# Changing a minibinder's interface with an ester cyclase

The target was an ester cyclase from Hyphomicrobiales.

Target sequence: MSITDNKALVARFYEAFNTDNADIFRTVLSPVWTDHPEAPGQIPGPEGLIGVVGTFRKAFEGLHITPEQVVAEADHVVVRIRLEGHHIKDFYGHAPSGKHAVFHGMDMHRIENGAIAETWHFEDFSSLVT

Starting binder: MSSRRSKGTLTEADIRKIRLAADWQGEFRAEFGYDPTSKNVRRFYQLLFEYATLVLTGLDTEEIEEAVRIAREEVREELERRR

This is the structural model for those sequences.
């Protein structure tokens, strides 16, 4: 696939995130997709990601991810992200602040056979601490 | 000394550093969870985000790469001390 096709595939991943669309996640992710790192209790593949997004959506009302910048080379797509939502429930031991929270981060996706095969990510969760 | 690279390109070194950042987050998550109250962990994440921004813009990364390396060592030392 071209880097244009790879960018389009990754754009569909973030659309799925923002619309909470499990079927799109299952389409764009490899059945054997791996997440680096994994969240506590995350199972492999698309079902693992669906679960993680569900956990975030329980804690953050209006959860939204914005791809702010995209760079693609060969089979890799790197995305600078802004993740945001209104913190309304406990999240991994953090009591809800009742405030809008913003997390900056980065995802790197490796594309193989027309699907996202692996994702490396990091997020700055500093806004969980007041 | 700095060098410019084409906006929007990735080297194998860039990919390895992004992989390392993800691995380090996983290691630190086992110790600190989703709570970055350690200023060393917070500083490390901020530097990685700055590094990633420079990679995406194609600007010189030499200075920030050194800062990331130093910050990694500081966090590793803290983690080992707590073990």
């Amino acid at each position: 696939m071209s880097i244009t096709d790879n960018k389009a595939l990754v754009a569909r991943f973030y659309e799925a995130f923002n619309t909470d669309n499990a079927d799109i996640f299952r389409t764009v992710l490899s059945p054997v997709w791996t997440d680096h790192p994994e969240a506590p209790g995350q199972i492999p593949g698309p079902e693992g990601l669906i679960g993680v997004v569900g956990t975030f959506r329980k804690a953050f009302e209006g959860l939204h991810i914005t791809p702010e910048q995209v760079v693609a080379e060969a089979d890799h797509v790197v995305v600078r992200i802004r993740l945001e939502g209104h913190h309304i429930k406990d999240f991994y031991g953090h009591a809800p602040s009742g405030k809008h929270a913003v997390f900056h981060g980065m995802d790197m996706h490796r594309i193989e056979n027309g699907a996202i095969a692996e994702t490396w990510h990091f997020e700055d969760f500093s806004s969980l601490v007041t | 000394m700095s060098s410019r690279r084409s906006k929007g390109t990735l080297t194998e070194a860039d990919i390895r550093k992004i992989r390392l950042a993800a691995d380090w987050q996983g290691e630190f998550r086992a110790e600190f969870g989703y709570d970055p109250t350690s200023k060393n962990v917070r500083r490390f994440y901020q530097l990685l985000f700055e590094y990633a921004t420079l990679v995406l813009t194609g600007l010189d990364t030499e200075e920030i790469e050194e800062a990331v390396r130093i910050a990694r060592e500081e966090v590793r030392e803290e983690l080992e001390r707590r073990r």

All structures and effects here were computed predictions, with nothing measured in a laboratory.

## 1. L10N/R19K

L10N/R19K was predicted to weaken binding greatly relative to the starting design, the initial reference. The binder's loop residue Leu10 had rested on target Val71, Glu73 and Val78, and its helix 1 residue Arg19 on target Trp120. The mutant had no reliable placement, perhaps because polar asparagine suited the valines poorly.

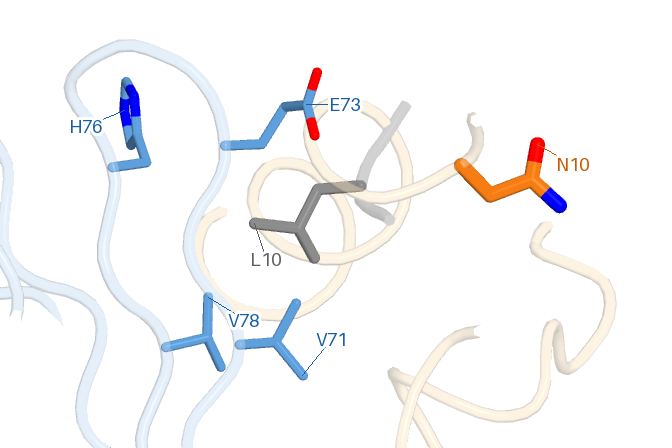
L10N overlaid on the reference pose, with the old side chain gray, the new orange, and target Val71, Glu73 and Val78 blue. These views use one predicted model apiece and draw its polar contacts as dashes; only those that persist from model to model count as bonds in the text.

## 2. I15M/Q25E

With I15M/Q25E, predicted binding weakened sharply, leaving no convincing complex. In binder helix 1, Ile15 had covered target His76 and Met108, while Gln25 lay against target Phe122 and hydrogen-bonded to the Glu123 backbone. Glutamate lacks the amide's hydrogen-bond donor and may also have been repelled by Glu123.

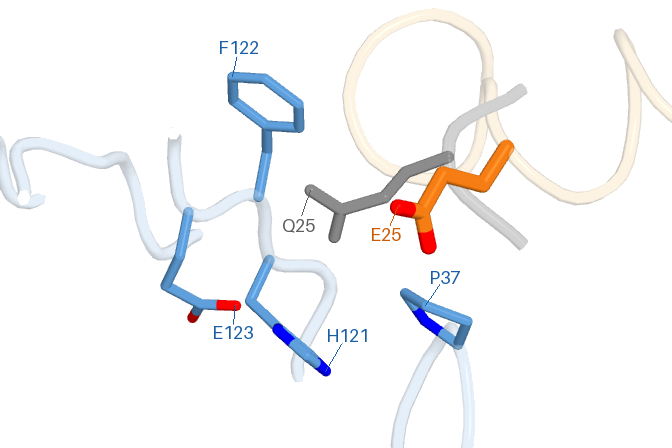
Q25E beside target Phe122 and Glu123.

## 3. I15M/A22R/L56Y

Modelled binding was far weaker for I15M/A22R/L56Y. Binder Ala22, on helix 1 with Ile15, had faced target Trp120. On helix 2, Leu56 had touched target Val71, Val78, Arg80 and Gln69, hydrogen-bonding to the last through its backbone. Larger residues may have crowded these sites, but no dependable structure emerged.

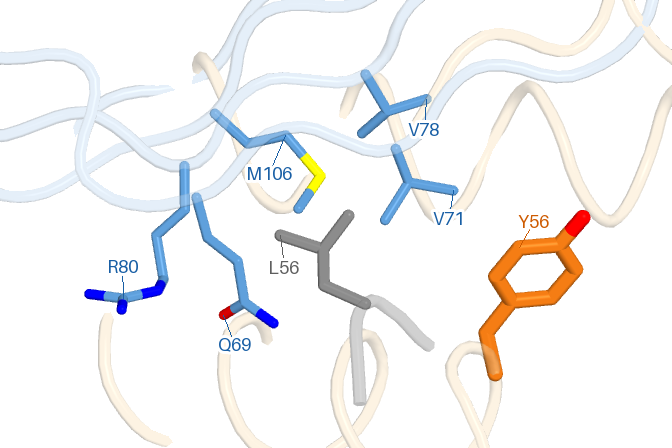
L56Y overlaid on the reference pose, near target Gln69, Val71, Val78 and Arg80.

## 4. L10I/Q25E/L48I

L10I/Q25E/L48I was predicted to weaken binding severely, and its placement was uncertain. Binder Leu48, in helix 2, had leaned on target Phe122. Both isoleucines kept the hydrophobicity but branched closer to the backbone. That shape or the recurring Q25E could have been responsible.

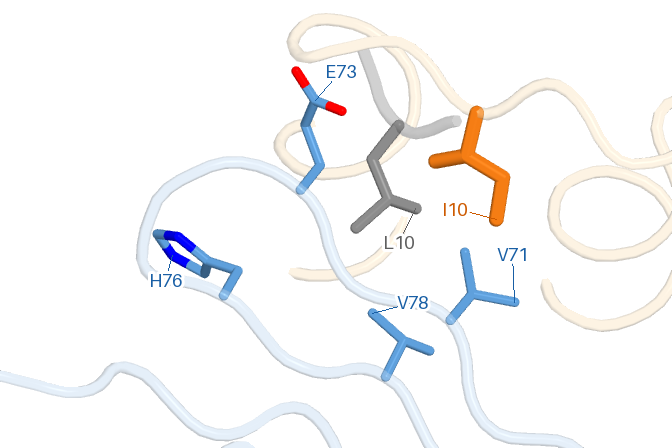
L10I beside target Val71, Glu73 and Val78.

## 5. I15F/I18Y/G26F

The helix 1 changes I15F/I18Y/G26F greatly weakened predicted binding. Binder Ile18 had nestled among target Val78, Met106 and Met108, while Gly26 only grazed target Pro37. No credible complex formed in the model, suggesting that this helix face could not accommodate so much aromatic bulk.

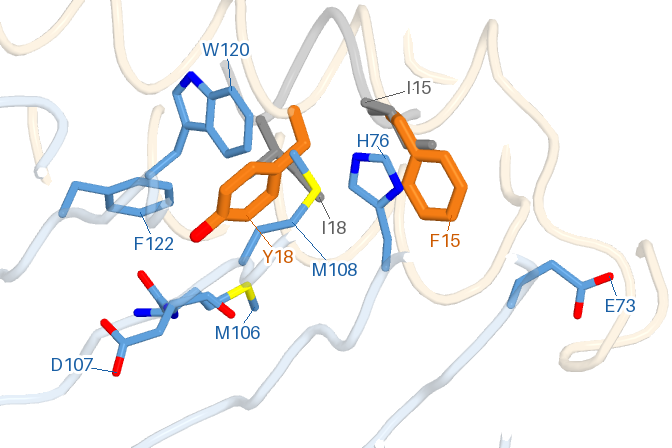
I18Y and I15F near target His76, Met106, Met108 and Trp120.

## 6. G8S/A22F/R42I

For G8S/A22F/R42I, the prediction was much weaker binding and no settled arrangement. The binder's loop residue Gly8 had brushed target Val71 and Ala72, and its helix 2 residue Arg42 had met target Ser126. Forcing phenylalanine into alanine's space against target Trp120 was a plausible cause, though not isolated.

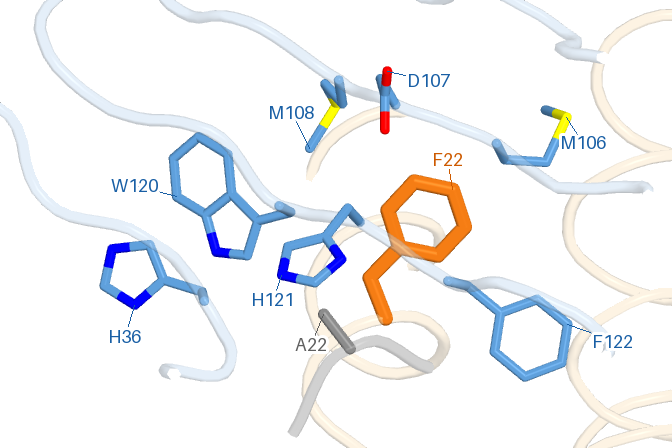
A22F near target Trp120, His121 and Phe122.

## 7. D35H/R42M/L48Y

D35H/R42M/L48Y left predicted binding about the same and was not kept. In the binder's interhelical loop, Asp35 had touched target His94, whereas histidine also reached Tyr92 and Phe125 and made a backbone hydrogen bond to His94. Binder Met42 added target Val129, and Tyr48 stayed on target Phe122. The extra contacts brought no evident gain.

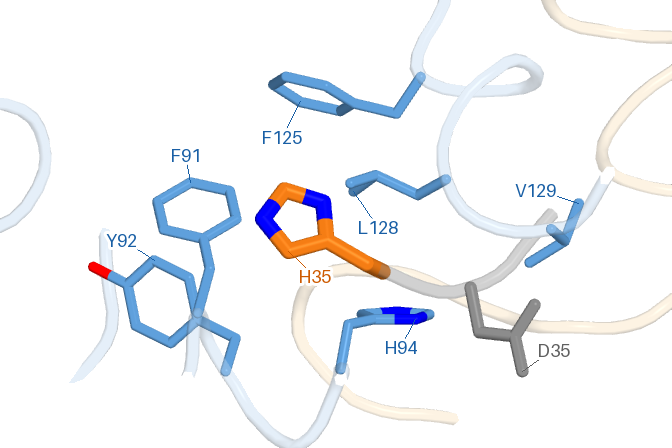
D35H beside target Tyr92, His94 and Phe125.

## 8. R19I/L56S

Binding was predicted to weaken drastically with R19I/L56S, and the binder could not be placed reliably. Isoleucine lacked arginine's reach toward target Trp120, while small, polar serine probably gave up leucine's cover of target Val71 and Val78.

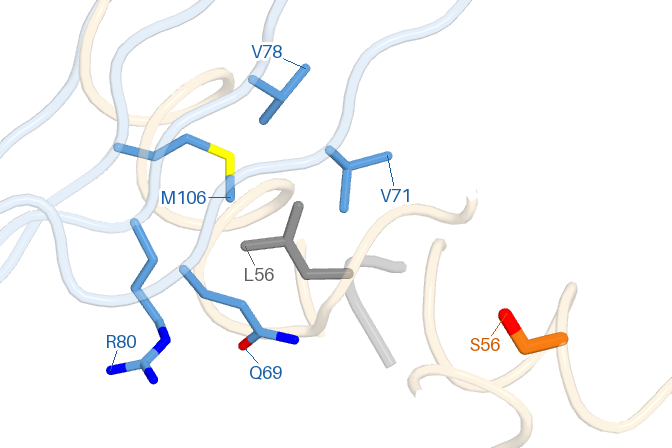
L56S overlaid on the reference pose, near target Val71, Val78 and Arg80.

## 9. A21E/G26S/A52L

A21E/G26S/A52L weakened modelled binding by a wide margin, yielding no trustworthy complex. Binder Ala21, in helix 1, had sat against target Phe122, and Ala52, in helix 2, against target Met106. A carboxylate pressed onto the aromatic ring may have been costly.

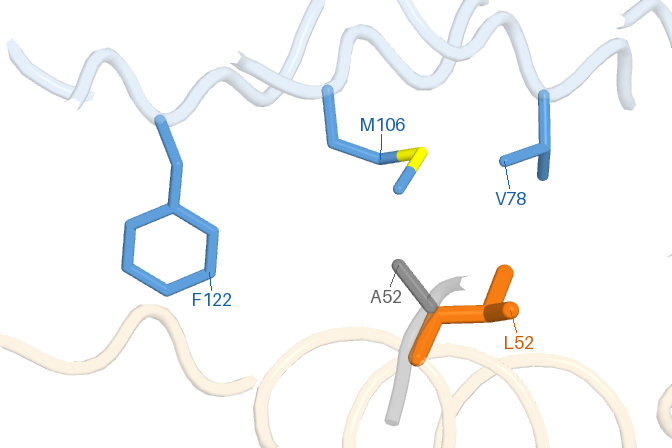
A52L near target Val78, Met106 and Phe122.

## 10. L10W/I18T/L56G

Predicted binding fell steeply for L10W/I18T/L56G. All three original binder side chains had converged on target Val78. Enlarging one and shrinking the others probably dismantled that hydrophobic cluster, though the mutant's position was too uncertain to tell.

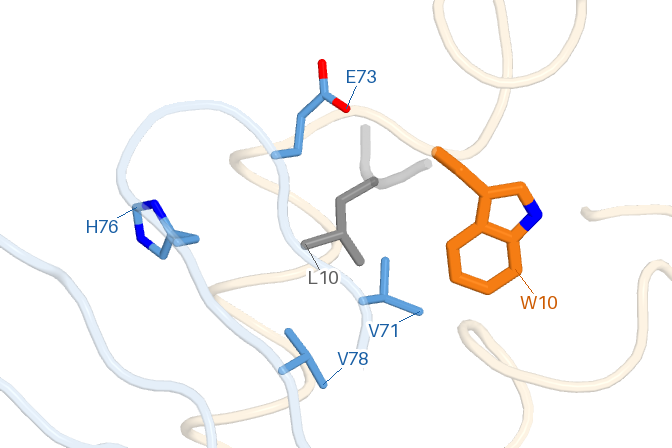
L10W overlaid on the reference pose, near target Val71, Glu73 and Val78.

## 11. D23E/F49R

D23E/F49R was predicted to strengthen binding greatly and became the reference. In binder helix 2, Phe49 had lain against target Arg80 and His104. Arginine kept His104 and formed a salt bridge with target Asp124, while binder Tyr45 gained contact with target Phe125. Position 23, in helix 1, made no consistent contact either way, so the charge pair was the likelier explanation.

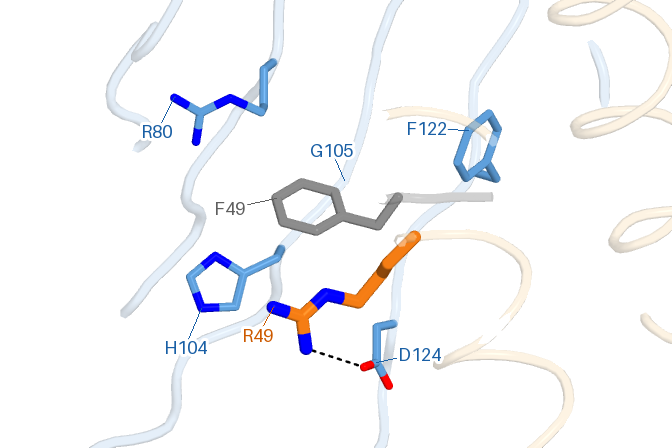
F49R beside target Arg80, His104 and Asp124.

## 12. T9D/A22N/A52G

Against the new reference, T9D/A22N/A52G was predicted to weaken binding sharply. Binder loop position 9 let go of target Glu73, and Gly52 lost target Phe122 and only skimmed Met106. Binder Asn22 gained a hydrogen bond to the target's His36 backbone, but Gln25 switched its bond from target Glu123 to His121, and Tyr45 left target Phe125. New polar contacts apparently could not repay the lost packing.

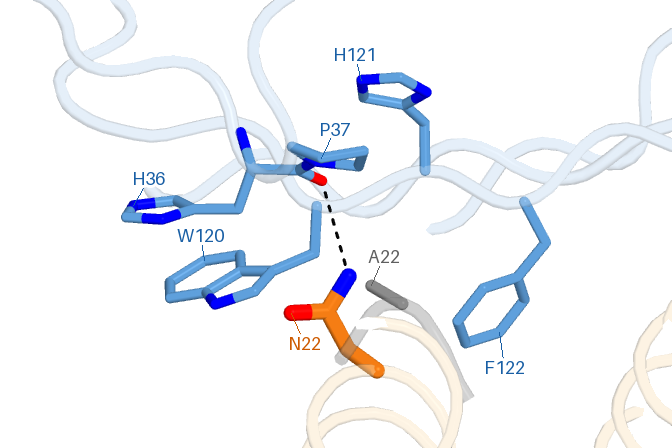
A22N beside target His36 and Trp120.

## 13. T9N/R19Y

T9N/R19Y weakened predicted binding. Binder Tyr19 retained target Trp120 and added Met108, but Asn9 merely brushed target Val71 and Glu73, where threonine had rested against Glu73. The looser loop may have outweighed the added contact.

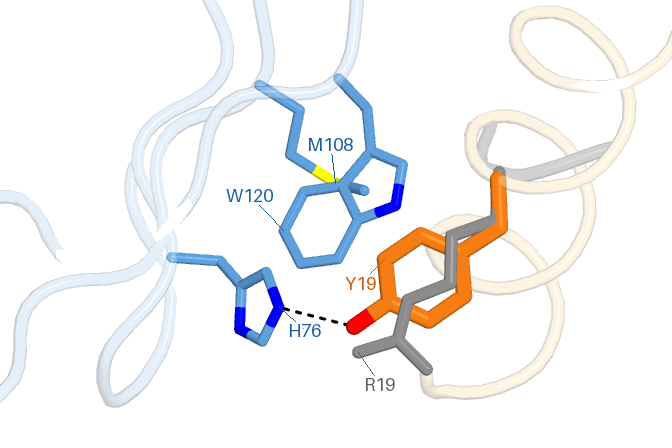
R19Y near target His76, Met108 and Trp120.

## 14. G8T/A21E

Much weaker binding was predicted for G8T/A21E. The contacts did not explain it: binder position 8 remained marginal, and Glu21 still met target Phe122. This second loss involving A21E was nonetheless consistent with a penalty for burying charge.

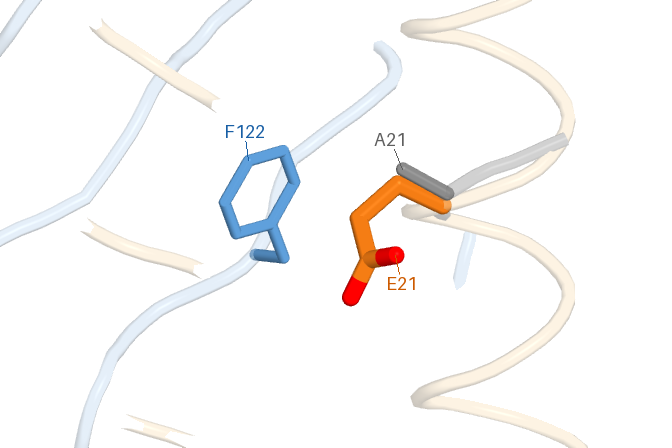
A21E beside target Phe122.

## 15. I18L/Y34F/D35K

I18L/Y34F/D35K strengthened predicted binding and was carried forward as the reference. Binder Leu18 kept isoleucine's partners. In the loop, Phe34 held target Tyr92 and Phe125, shed Pro40 and Phe91, and made a backbone hydrogen bond to His94, which binder Lys35 scarcely reached. Binder Ala52 and Leu56 lost target Met106. The contacts did not clearly account for the gain, and no single change could be credited.

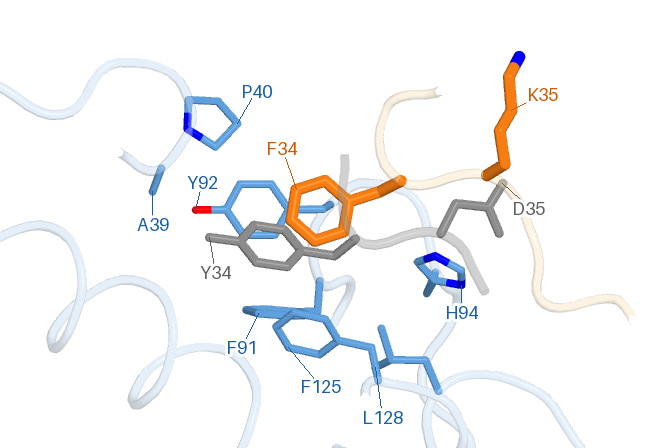
Y34F and D35K near target Tyr92, His94 and Phe125.

## 16. I15L/A52M

Predicted binding was essentially unchanged by I15L/A52M, so the reference stood. Binder Leu15 preserved the contacts with target His76 and Met108. Met52 extended beyond target Phe122 to Arg80, Gly105 and Met106, but binder Leu56 lost target Val78, possibly offsetting this.

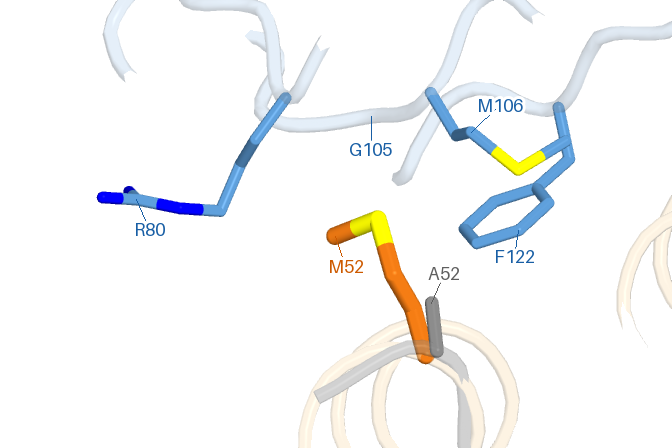
A52M among target Arg80, Gly105, Met106 and Phe122.

## 17. A21V/F34Y/K35Q

A21V/F34Y/K35Q made little difference to modelled binding and was not adopted. Binder Val21 stayed on target Phe122, and Gln35 remained peripheral. Tyr34 reproduced phenylalanine's contacts, including the backbone bond to target His94, suggesting that the hydroxyl mattered little.

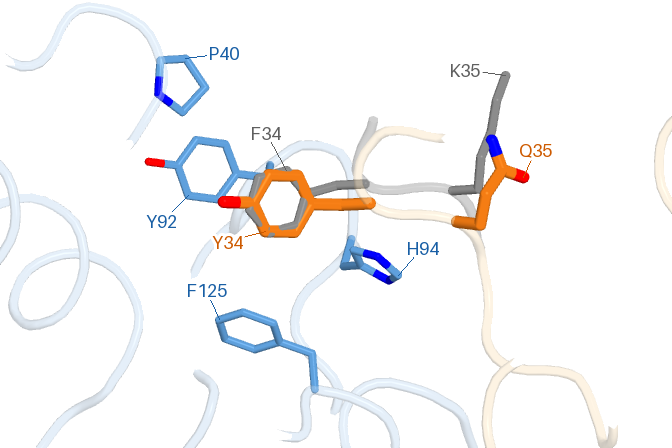
F34Y and K35Q near target Tyr92, His94 and Phe125.

## What the predictions favored

The best design overall was mutant 15, carrying I18L/D23E/Y34F/D35K/F49R. Its interface was confidently modelled, and it was predicted to bind far more strongly than the start.

Final binder: MSSRRSKGTLTEADIRKLRLAAEWQGEFRAEFGFKPTSKNVRRFYQLLREYATLVLTGLDTEEIEEAVRIAREEVREELERRR

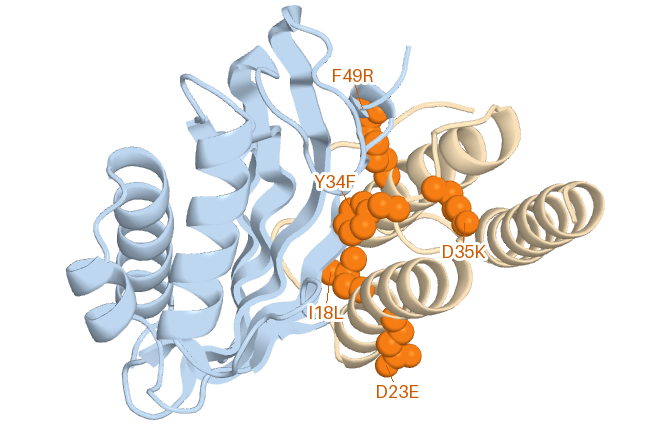
The final complex, with the target pale blue, the binder pale orange and side chains differing from the start as orange spheres.

The predictions favored aliphatic residues at binder positions 10, 15, 18 and 56, covering the target's strands around Val71, Val78, Met106 and Met108. Binder Ala21, Gln25, Leu48 and Ala52 surrounded target Phe122, with the glutamine also bonding to the Glu123 backbone, while binder Arg19 and a small Ala22 met target Trp120. An aromatic ring at binder position 34 suited target Tyr92 and Phe125, and the largest gain came with binder Arg49 opposite target Asp124.

Binder positions 35, 42 and 48 tolerated some variety, as did 21 with valine and 52 with methionine. The predictions disfavored mutants with glutamate at 21 or 25, anything larger than alanine at 22, or replacements for Thr9, Leu10, Arg19 or Leu56. Because every change came with others, these preferences remained inferences.